# Substitutions in a minibinder against an Enterobacterales antitoxin

The target is an antitoxin from Enterobacterales.

Target sequence: MNSFTASEAKVQFGELISQAMREPVSITKNGRPKVVVMSWEDYNEIEALKLRYLRATLAHSIAQAERGELHDIDDVFSELTPDELSKAGKNQG

Starting minibinder: MELTFGFGSGTVIVRLSEDGRTAELQLNNVSEEDRERVLRRARRLVEGAPDVTMRVREVGDSVVIELRANGSPRRLRVVLMELVEDIVERRLRQ

Structure prediction before any mutation:
């Protein structure tokens, strides 16, 4: 991850924004990362992943309570978790 | 379980109990307009889900929407997911 000090971020704010549009950038203070700057698109992708995680968690809880011991509970998780997370991470929409 | 999502200038914290029968949405630093729209949407969703009850609390500057399932957690799941999806996709701002 590219980084800027707080002083560098002030002086080079345009460059900071330009880099953050391509990949997340950290801002350090006293040599320690304090803040991450990311594109709006990256932020929304993280939010979408959290939403898909919530959906998968709820589907699993309900399947256990209602179905009892069905054979293919793993198939339900496979459909909701790995593939949807990959697609959300790669889609630009 | 606890997840935080952005919502306008603030956040929503989503909490779900271990048994899936109780959920909370805590709205922090959300405008009065957005708060009222979320509450209106939540009331409509709960009205369509007779096994789900809703309570609203104000805690400091935050609003907490509590949802409880009286039967199967399936209807609570549907209400919760629709509300969170609307918040994340910002449809409630309309």
């Amino acid at each position: 991850m590219n980084s800027f000090t707080a002083s560098e971020a002030k002086v080079q704010f345009g460059e900071l924004i330009s880099q953050a549009m391509r990949e997340p950038v950290s801002i350090t203070k006293n040599g320690r990362p304090k803040v991450v700057v990311m594109s709006w698109e990256d932020y929304n992708e993280i939010e979408a992943l959290k939403l898909r995680y919530l959906r998968a968690t709820l589907a699993h809880s309900i399947a256990q309570a209602e179905r009892g011991e069905l054979h293919d509970i793993d198939d339900v998780f496979s459909e909701l978790t790995p593939d949807e997370l990959s697609k959300a991470g790669k889609n630009q929409g | 379980m606890e997840l935080t999502f952005g919502f306008g200038s603030g956040t929503v914290i989503v909490r779900l109990s271990e048994d899936g029968r109780t959920a909370e949405l805590q709205l922090n630093n959300v405008s009065e307009e957005d708060r009222e729209r979320v509450l209106r949407r939540a009331r409509r969703l709960v009205e369509g889900a007779p096994d789900v009850t809703m309570r609203v609390r104000e805690v400091g500057d935050s609003v907490v929407i509590e949802l409880r399932a009286n039967g199967s957690p399936r209807r609570l799941r549907v209400v919760l997911m629709e509300l969170v999806e609307d918040i994340v996709e910002r449809r409630l701002r309309q």

Every structure and effect reported here comes from computational prediction rather than measurement.

## Round 1: T4S/R74K/R90P

The predicted consequence of T4S/R74K/R90P is preserved binding, and the starting design remains the baseline. In the binder's first strand, S4 keeps the hydrogen bond to target K50, as expected of a bond made through the backbone. In the second helix, K74 still touches target I62 but lacks the arginine's salt bridge to E66, which suggests the bridge is dispensable here. Position 90 makes no lasting contact, while binder L92 gains one with target A48.

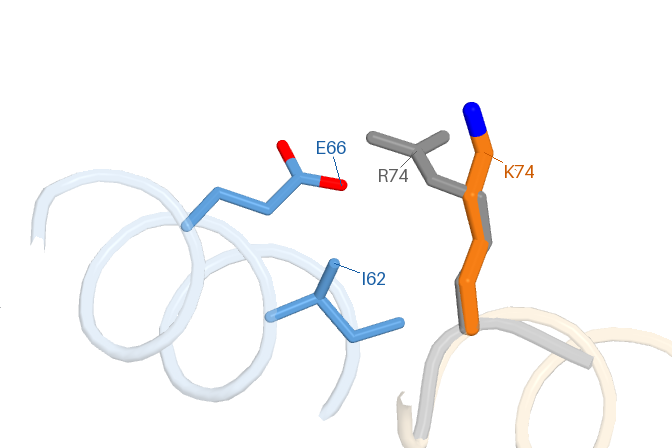
R74K near target I62 and E66, with the old binder overlaid on the new pose, the old side chain gray, the new one orange and target residues blue. Here and below, any dashes link polar atoms that lie close in one sampled model; only those that persist from model to model count as bonds in the text.

## Round 2: F7L/T22V/R77A

The verdict on F7L/T22V/R77A is improved predicted binding, and this variant becomes the baseline. Binder R77, in the second helix, lies against target L58 and I62 but brings its positive charge close to R55. Alanine keeps both hydrophobic contacts without the like charge. Relief of repulsion is a plausible explanation, although the substitutions at strand positions 7 and 22, neither in steady contact, may contribute.

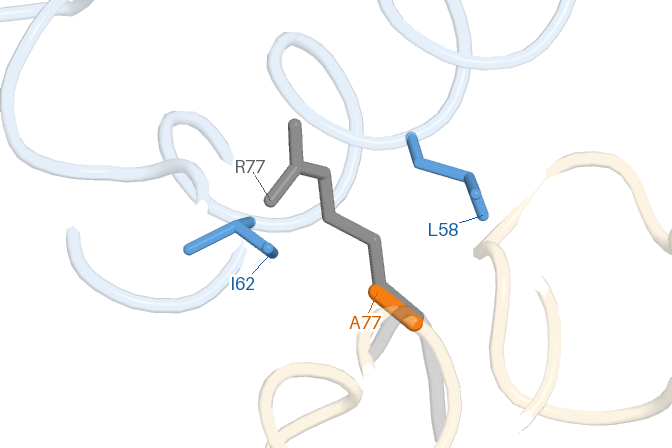
R77A beside target L58 and I62, with the old binder overlaid on the new pose.

## Round 3: P73I/V84A

In the P73I/V84A variant, the modelled bond with the target is stronger than in the baseline, so both substitutions are carried forward. In the second helix, I73 retains the proline's contacts with target I62 and A65 and extends to S61. Farther along, A84 only grazes target L51 and L54, which valine engaged. Wider nonpolar coverage by isoleucine may account for the gain, but neither change is tested alone.

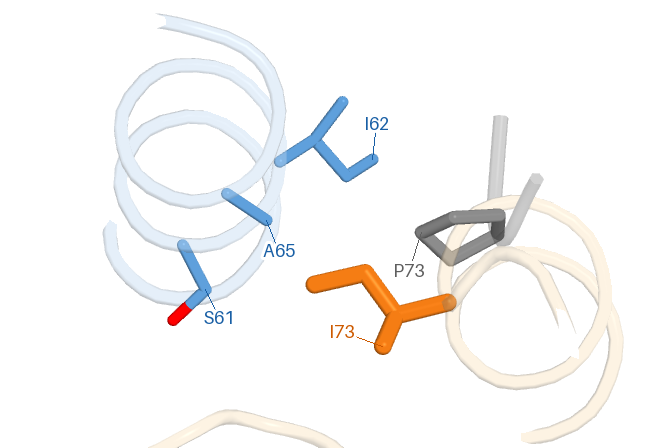
P73I against target S61, I62 and A65.

## Round 4: R74L/A84K/E89R

Relative to the baseline, R74L/A84K/E89R makes the predicted interaction far weaker, and the variant is discarded. No reliable pose emerges, so explanations rest on the earlier structure. Leucine cannot replace the salt bridge from binder R74 to target E66, and K84 would put a charge beside target L51 and L54, a likely penalty. Binder E89 has no steady contact to lose.

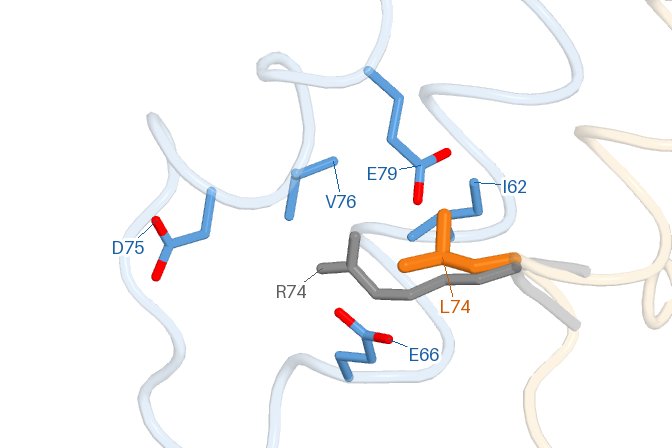
R74L near target I62 and E66, with the variant placed on the earlier design's pose.

## Round 5: T4Y/G6H

The predicted consequence of T4Y/G6H is weakened binding, and the baseline stands. The binder's first strand keeps its backbone hydrogen bonds, from position 4 to target K50 and from position 6 to E47. H6 even adds a hydrogen bond and packing with target Y43. These contacts do not explain the loss, though the strand may depend on glycine's conformational freedom.

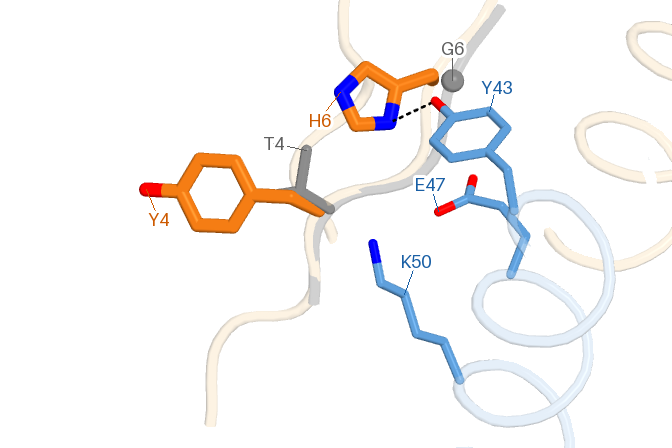
G6H and T4Y alongside target Y43, E47 and K50.

## Round 6: L3E/E85D/L92V

The verdict on L3E/E85D/L92V is reduced predicted binding, and none is kept. Binder L3 covers target K50, Y53 and L54, whereas glutamate retains only K50. In the second helix, D85 preserves the salt bridge to target R55 but, being shorter than glutamate, leaves L51. V92 scarcely reaches target N44, which leucine contacts. Each substitution gives up packing, and the losses may add together.

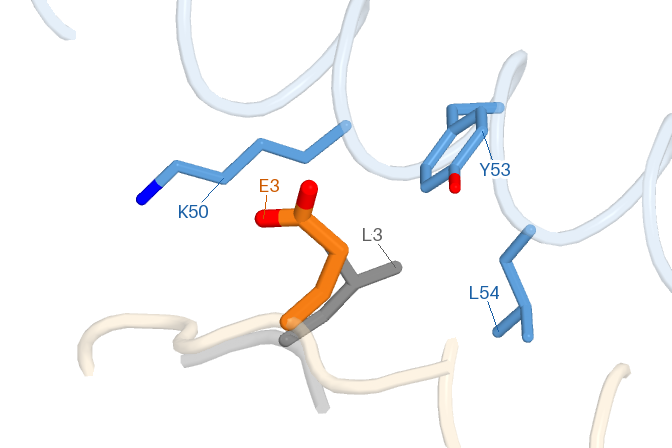
L3E facing target K50, Y53 and L54.

## Round 7: G6N/M81I/L92S

In the G6N/M81I/L92S variant, the computed bond with the target is weaker than in the baseline, which is retained. Binder M81 spans target L51, L54, R55 and L58, but the shorter, branched isoleucine misses L51. S92 lets go of target N44. N6 keeps the backbone bond to target E47 and adds a hydrogen bond to Y43, evidently without rescuing the combination.

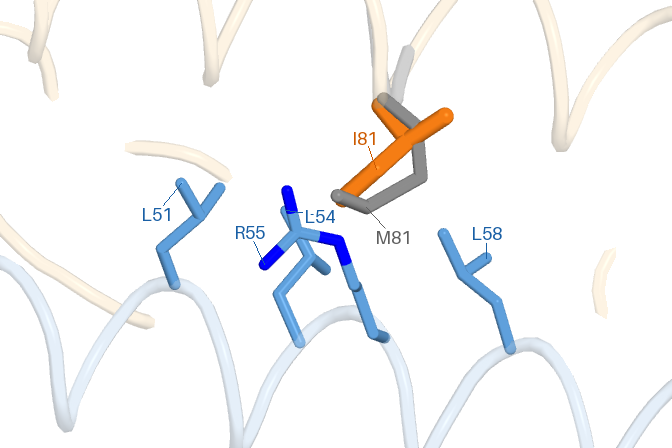
M81I among target L51, L54, R55 and L58.

## Round 8: R37Y/R91S

Relative to the baseline, R37Y/R91S makes the predicted interaction stronger, and the variant becomes the new baseline. Near the end of the second helix, R91 lies against target Y43 and E47, with a hydrogen bond to N44 and a salt bridge to E47. Serine surrenders all of this and merely brushes W40. Position 37, in the first helix, has no steady contact before or after. The contacts leave the improvement unexplained.

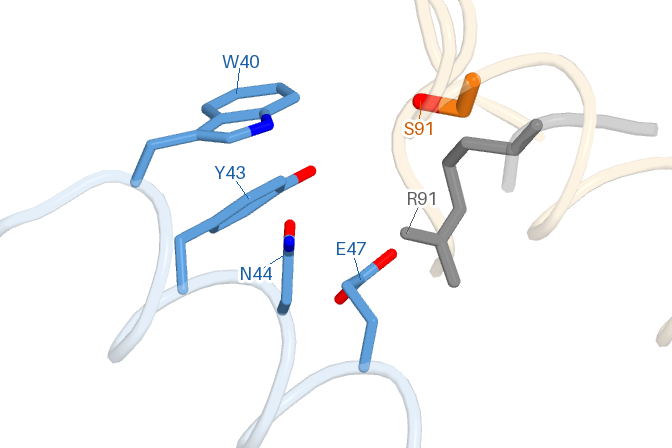
R91S near target W40, Y43, N44 and E47.

## Round 9: F5I/R74V/E85S

The predicted consequence of F5I/R74V/E85S is greatly weakened binding, and the variant is dropped. It cannot be placed on the target with confidence. In the baseline, binder F5 rests against target K50 and L51, R74 pairs with E66 while touching I62 and L80, and E85 pairs with R55 while touching L51. Removing an aromatic ring and both charges at once may undermine several parts of the interface.

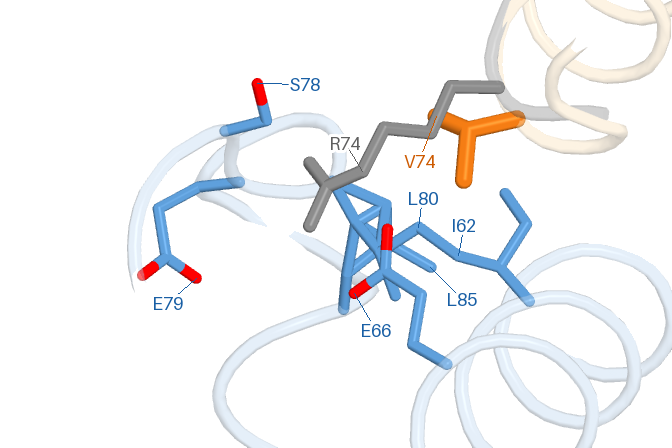
R74V near target I62, E66 and L80, with the variant placed on the earlier design's pose.

## Round 10: F5Y/M81I/L92M

The verdict on F5Y/M81I/L92M is reduced predicted binding, leaving the baseline in place. Binder Y5 keeps the ring's contacts with target K50 and L51 and adds a hydrogen bond to the K50 backbone. However, I81 loses target L51 and L58, and M92 keeps N44 while losing W40 and Y43. This repeated retreat by I81 suggests that methionine's reach matters.

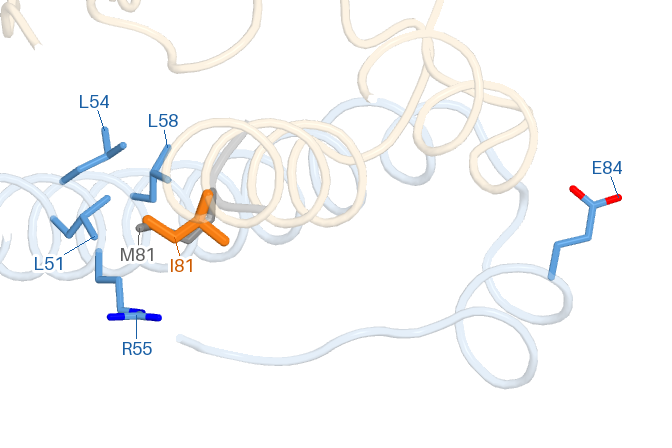
M81I opposite target L51, L54, R55 and L58.

## Round 11: L16M/V88I

In the L16M/V88I variant, the modelled bond with the target is far weaker than in the baseline, and both substitutions are rejected. M16, in the second strand, still meets target L58, and I88, in the second helix, still meets L51. Elsewhere, binder L3 slips away from target K50. So modest a change in contacts does not explain so large a loss.

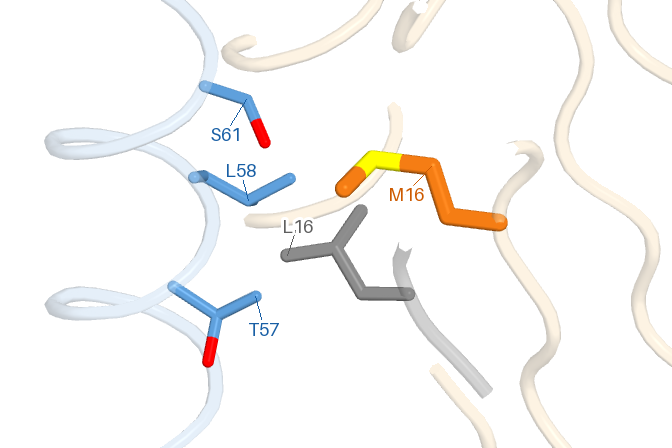
L16M near target T57, L58 and S61.

## Round 12: R74F/A77S

Relative to the baseline, R74F/A77S makes the predicted interaction weaker, and it is not adopted. Binder F74 only skims target I62 and L85, giving up the arginine's salt bridge to E66 and contact with target L80. S77 remains against target L58 and I62 but brings a hydroxyl to a hydrophobic surface. Either mismatch could contribute.

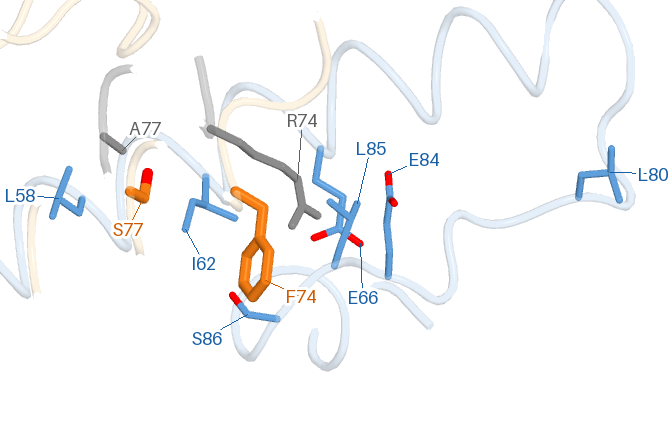
R74F and A77S near target L58, I62, E66, L80 and L85.

## Round 13: R74H/M81K

The predicted consequence of R74H/M81K is greatly weakened binding, so the baseline holds. Binder H74 touches only target I62. K81 abandons target L51, L54 and L58 and stays beside the like-charged R55. Binder L16 and L80 also lose target L58, suggesting that a charge at position 81 unsettles the surrounding hydrophobic cluster.

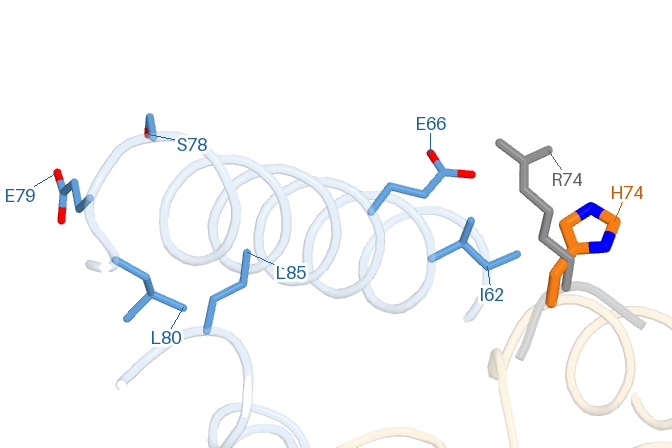
R74H near target I62, E66 and L80.

## Round 14: L3I/R74N/A84V

The verdict on L3I/R74N/A84V is sharply reduced predicted binding, and the variant is set aside. Binder I3 keeps the leucine's contacts with target K50, Y53 and L54, and V84 restores packing against L54. N74 retains target I62 but loses E66 and L80. This is the clearest contact loss, although round 1 cautions against blaming the salt bridge alone.

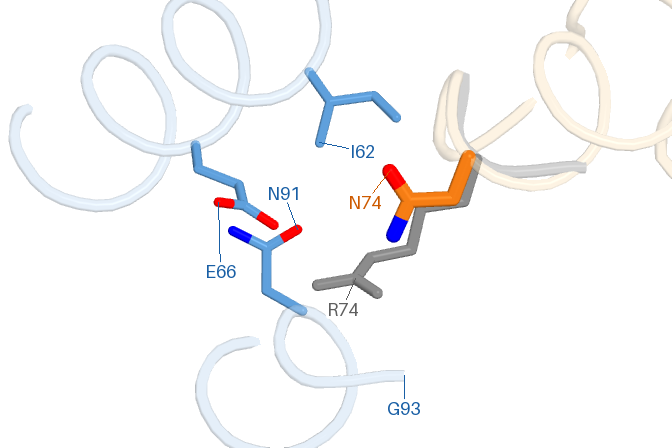
R74N near target I62 and E66, with the old binder overlaid on the new pose.

## Round 15: L3M/S91R

In the L3M/S91R variant, the predicted bond with the target is far weaker than in the baseline, and neither substitution is kept. Binder M3 still covers target K50, Y53 and L54, though neighboring M1 loses L54. R91 recovers its packing, its hydrogen bond to target N44 and its salt bridge to E47. As in round 8, the design with R91 fares worse despite those bonds, but its effect is not isolated.

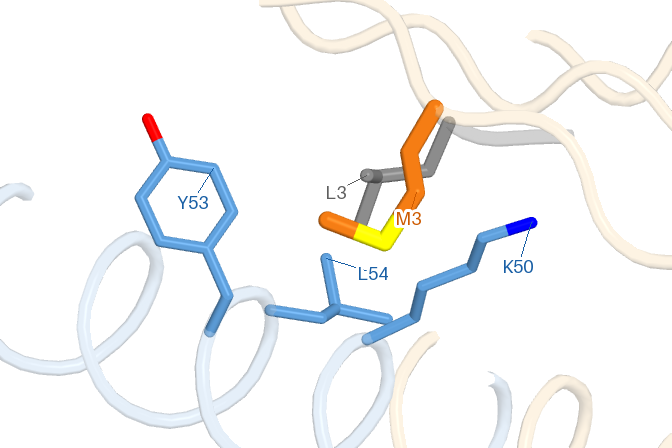
L3M against target K50, Y53 and L54.

## Round 16: V88F/Q94W

Relative to the baseline, V88F/Q94W makes the predicted interaction neither stronger nor weaker, and the baseline is retained. Binder F88 extends beyond target L51 to E47 and A48, while W94, at the binder's tail, gains contact with target W40. This end of the interface appears to have room for aromatic bulk without rewarding it.

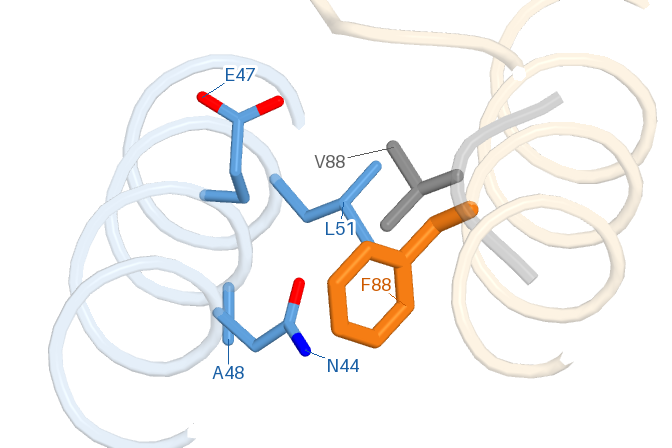
V88F beside target N44, E47, A48 and L51.

## Round 17: E85D/V88I

The predicted consequence of E85D/V88I is weakened binding, and the pair is discarded. As in round 6, binder D85 keeps the salt bridge to target R55 but loses L51, so glutamate's extra methylene may provide useful packing. I88 maintains the valine's contact with target L51, yet it also appears in the weaker round 11 variant and may share responsibility.

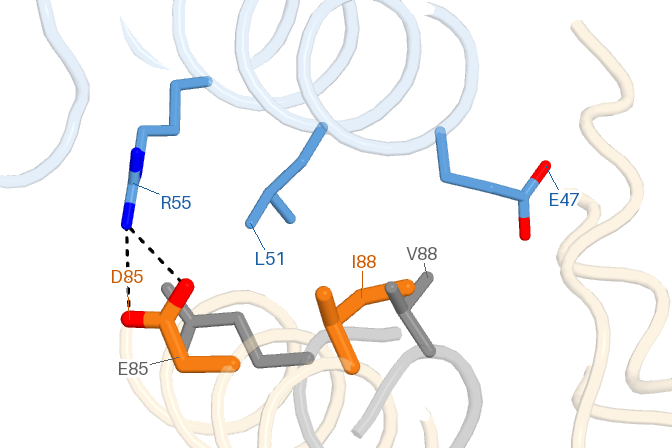
E85D and V88I near target E47, L51 and R55.

## Round 18: A84M/L92Q

The verdict on A84M/L92Q is essentially unchanged predicted binding, and the baseline stays. Binder M84 settles against target L54, which alanine hardly reaches. Q92 retains target N44 but gives up W40 and Y43, and binder L3 loses target K50. Gains and losses may cancel, or both positions may simply be tolerant.

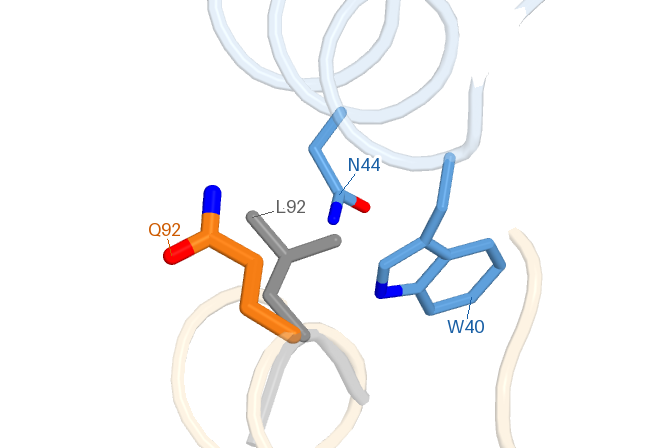
L92Q near target W40 and N44, with the old binder overlaid on the new pose.

## Round 19: R75H/L92R

In the R75H/L92R variant, the computed bond with the target is stronger than in the baseline, and both substitutions are kept. Binder R92 stays against target N44 and trades the leucine's packing with W40 and Y43 for a backbone hydrogen bond to W40. That bond may secure the end of the helix. Position 75 has no steady contact in either form, but an indirect contribution remains possible.

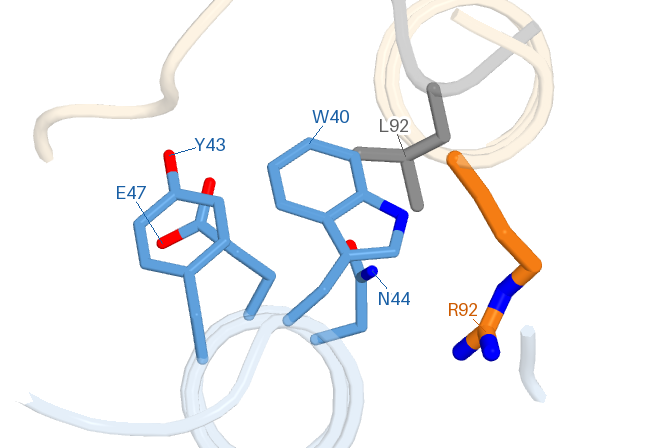
L92R near target W40, Y43, N44 and E47.

## The combined design: F7L/T22V/R37Y/P73I/R75H/R77A/V84A/R91S/L92R

The round 19 variant is the best overall. Its interface is modelled with confidence, and its predicted binding is far stronger than that of the starting design.

Final sequence: MELTFGLGSGTVIVRLSEDGRVAELQLNNVSEEDREYVLRRARRLVEGAPDVTMRVREVGDSVVIELRANGSIRHLAVVLMELAEDIVERSRRQ

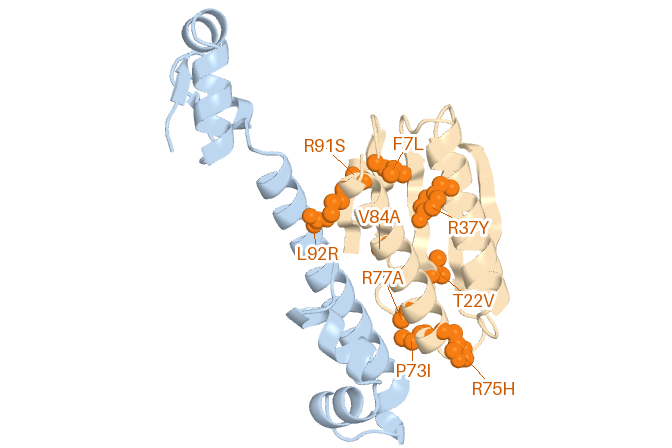
The final complex, with the target pale blue, the binder pale orange and side chains that differ from the start shown as orange spheres.

## What the target asks of a binder

The predictions favor nonpolar coverage of the helical target surface formed by L51, L54, L58 and I62. Binder M81 is central, and its long, flexible, uncharged side chain reaches more of this surface than isoleucine or lysine does. L16, L80 and V88 surround it, with a small alanine at 77 and isoleucine at 73. Position 84 accommodates alanine or methionine.

In the first strand, the favored pattern is hydrophobic M1, L3 and F5 over target K50 through T57, with backbone hydrogen bonds from position 4 to target K50 and from G6 to target E47. At the margins, the predictions favor long charged side chains that also pack: binder E85 beside target R55 and L51, and arginine, or possibly lysine, at 74 beside target I62. Near target W40 and N44, the best design pairs S91 with R92.

The features to avoid are positive charge near target R55, charge at binder positions 3, 81 or 84, uncharged replacements at 74, and substitutions that pull away from target L51. Even the conservative V88I occurs only in designs predicted to bind more weakly, and extra polar bonds from position 6 or 91 bring no evident benefit. Because every round combines substitutions, these preferences are inferences across variants.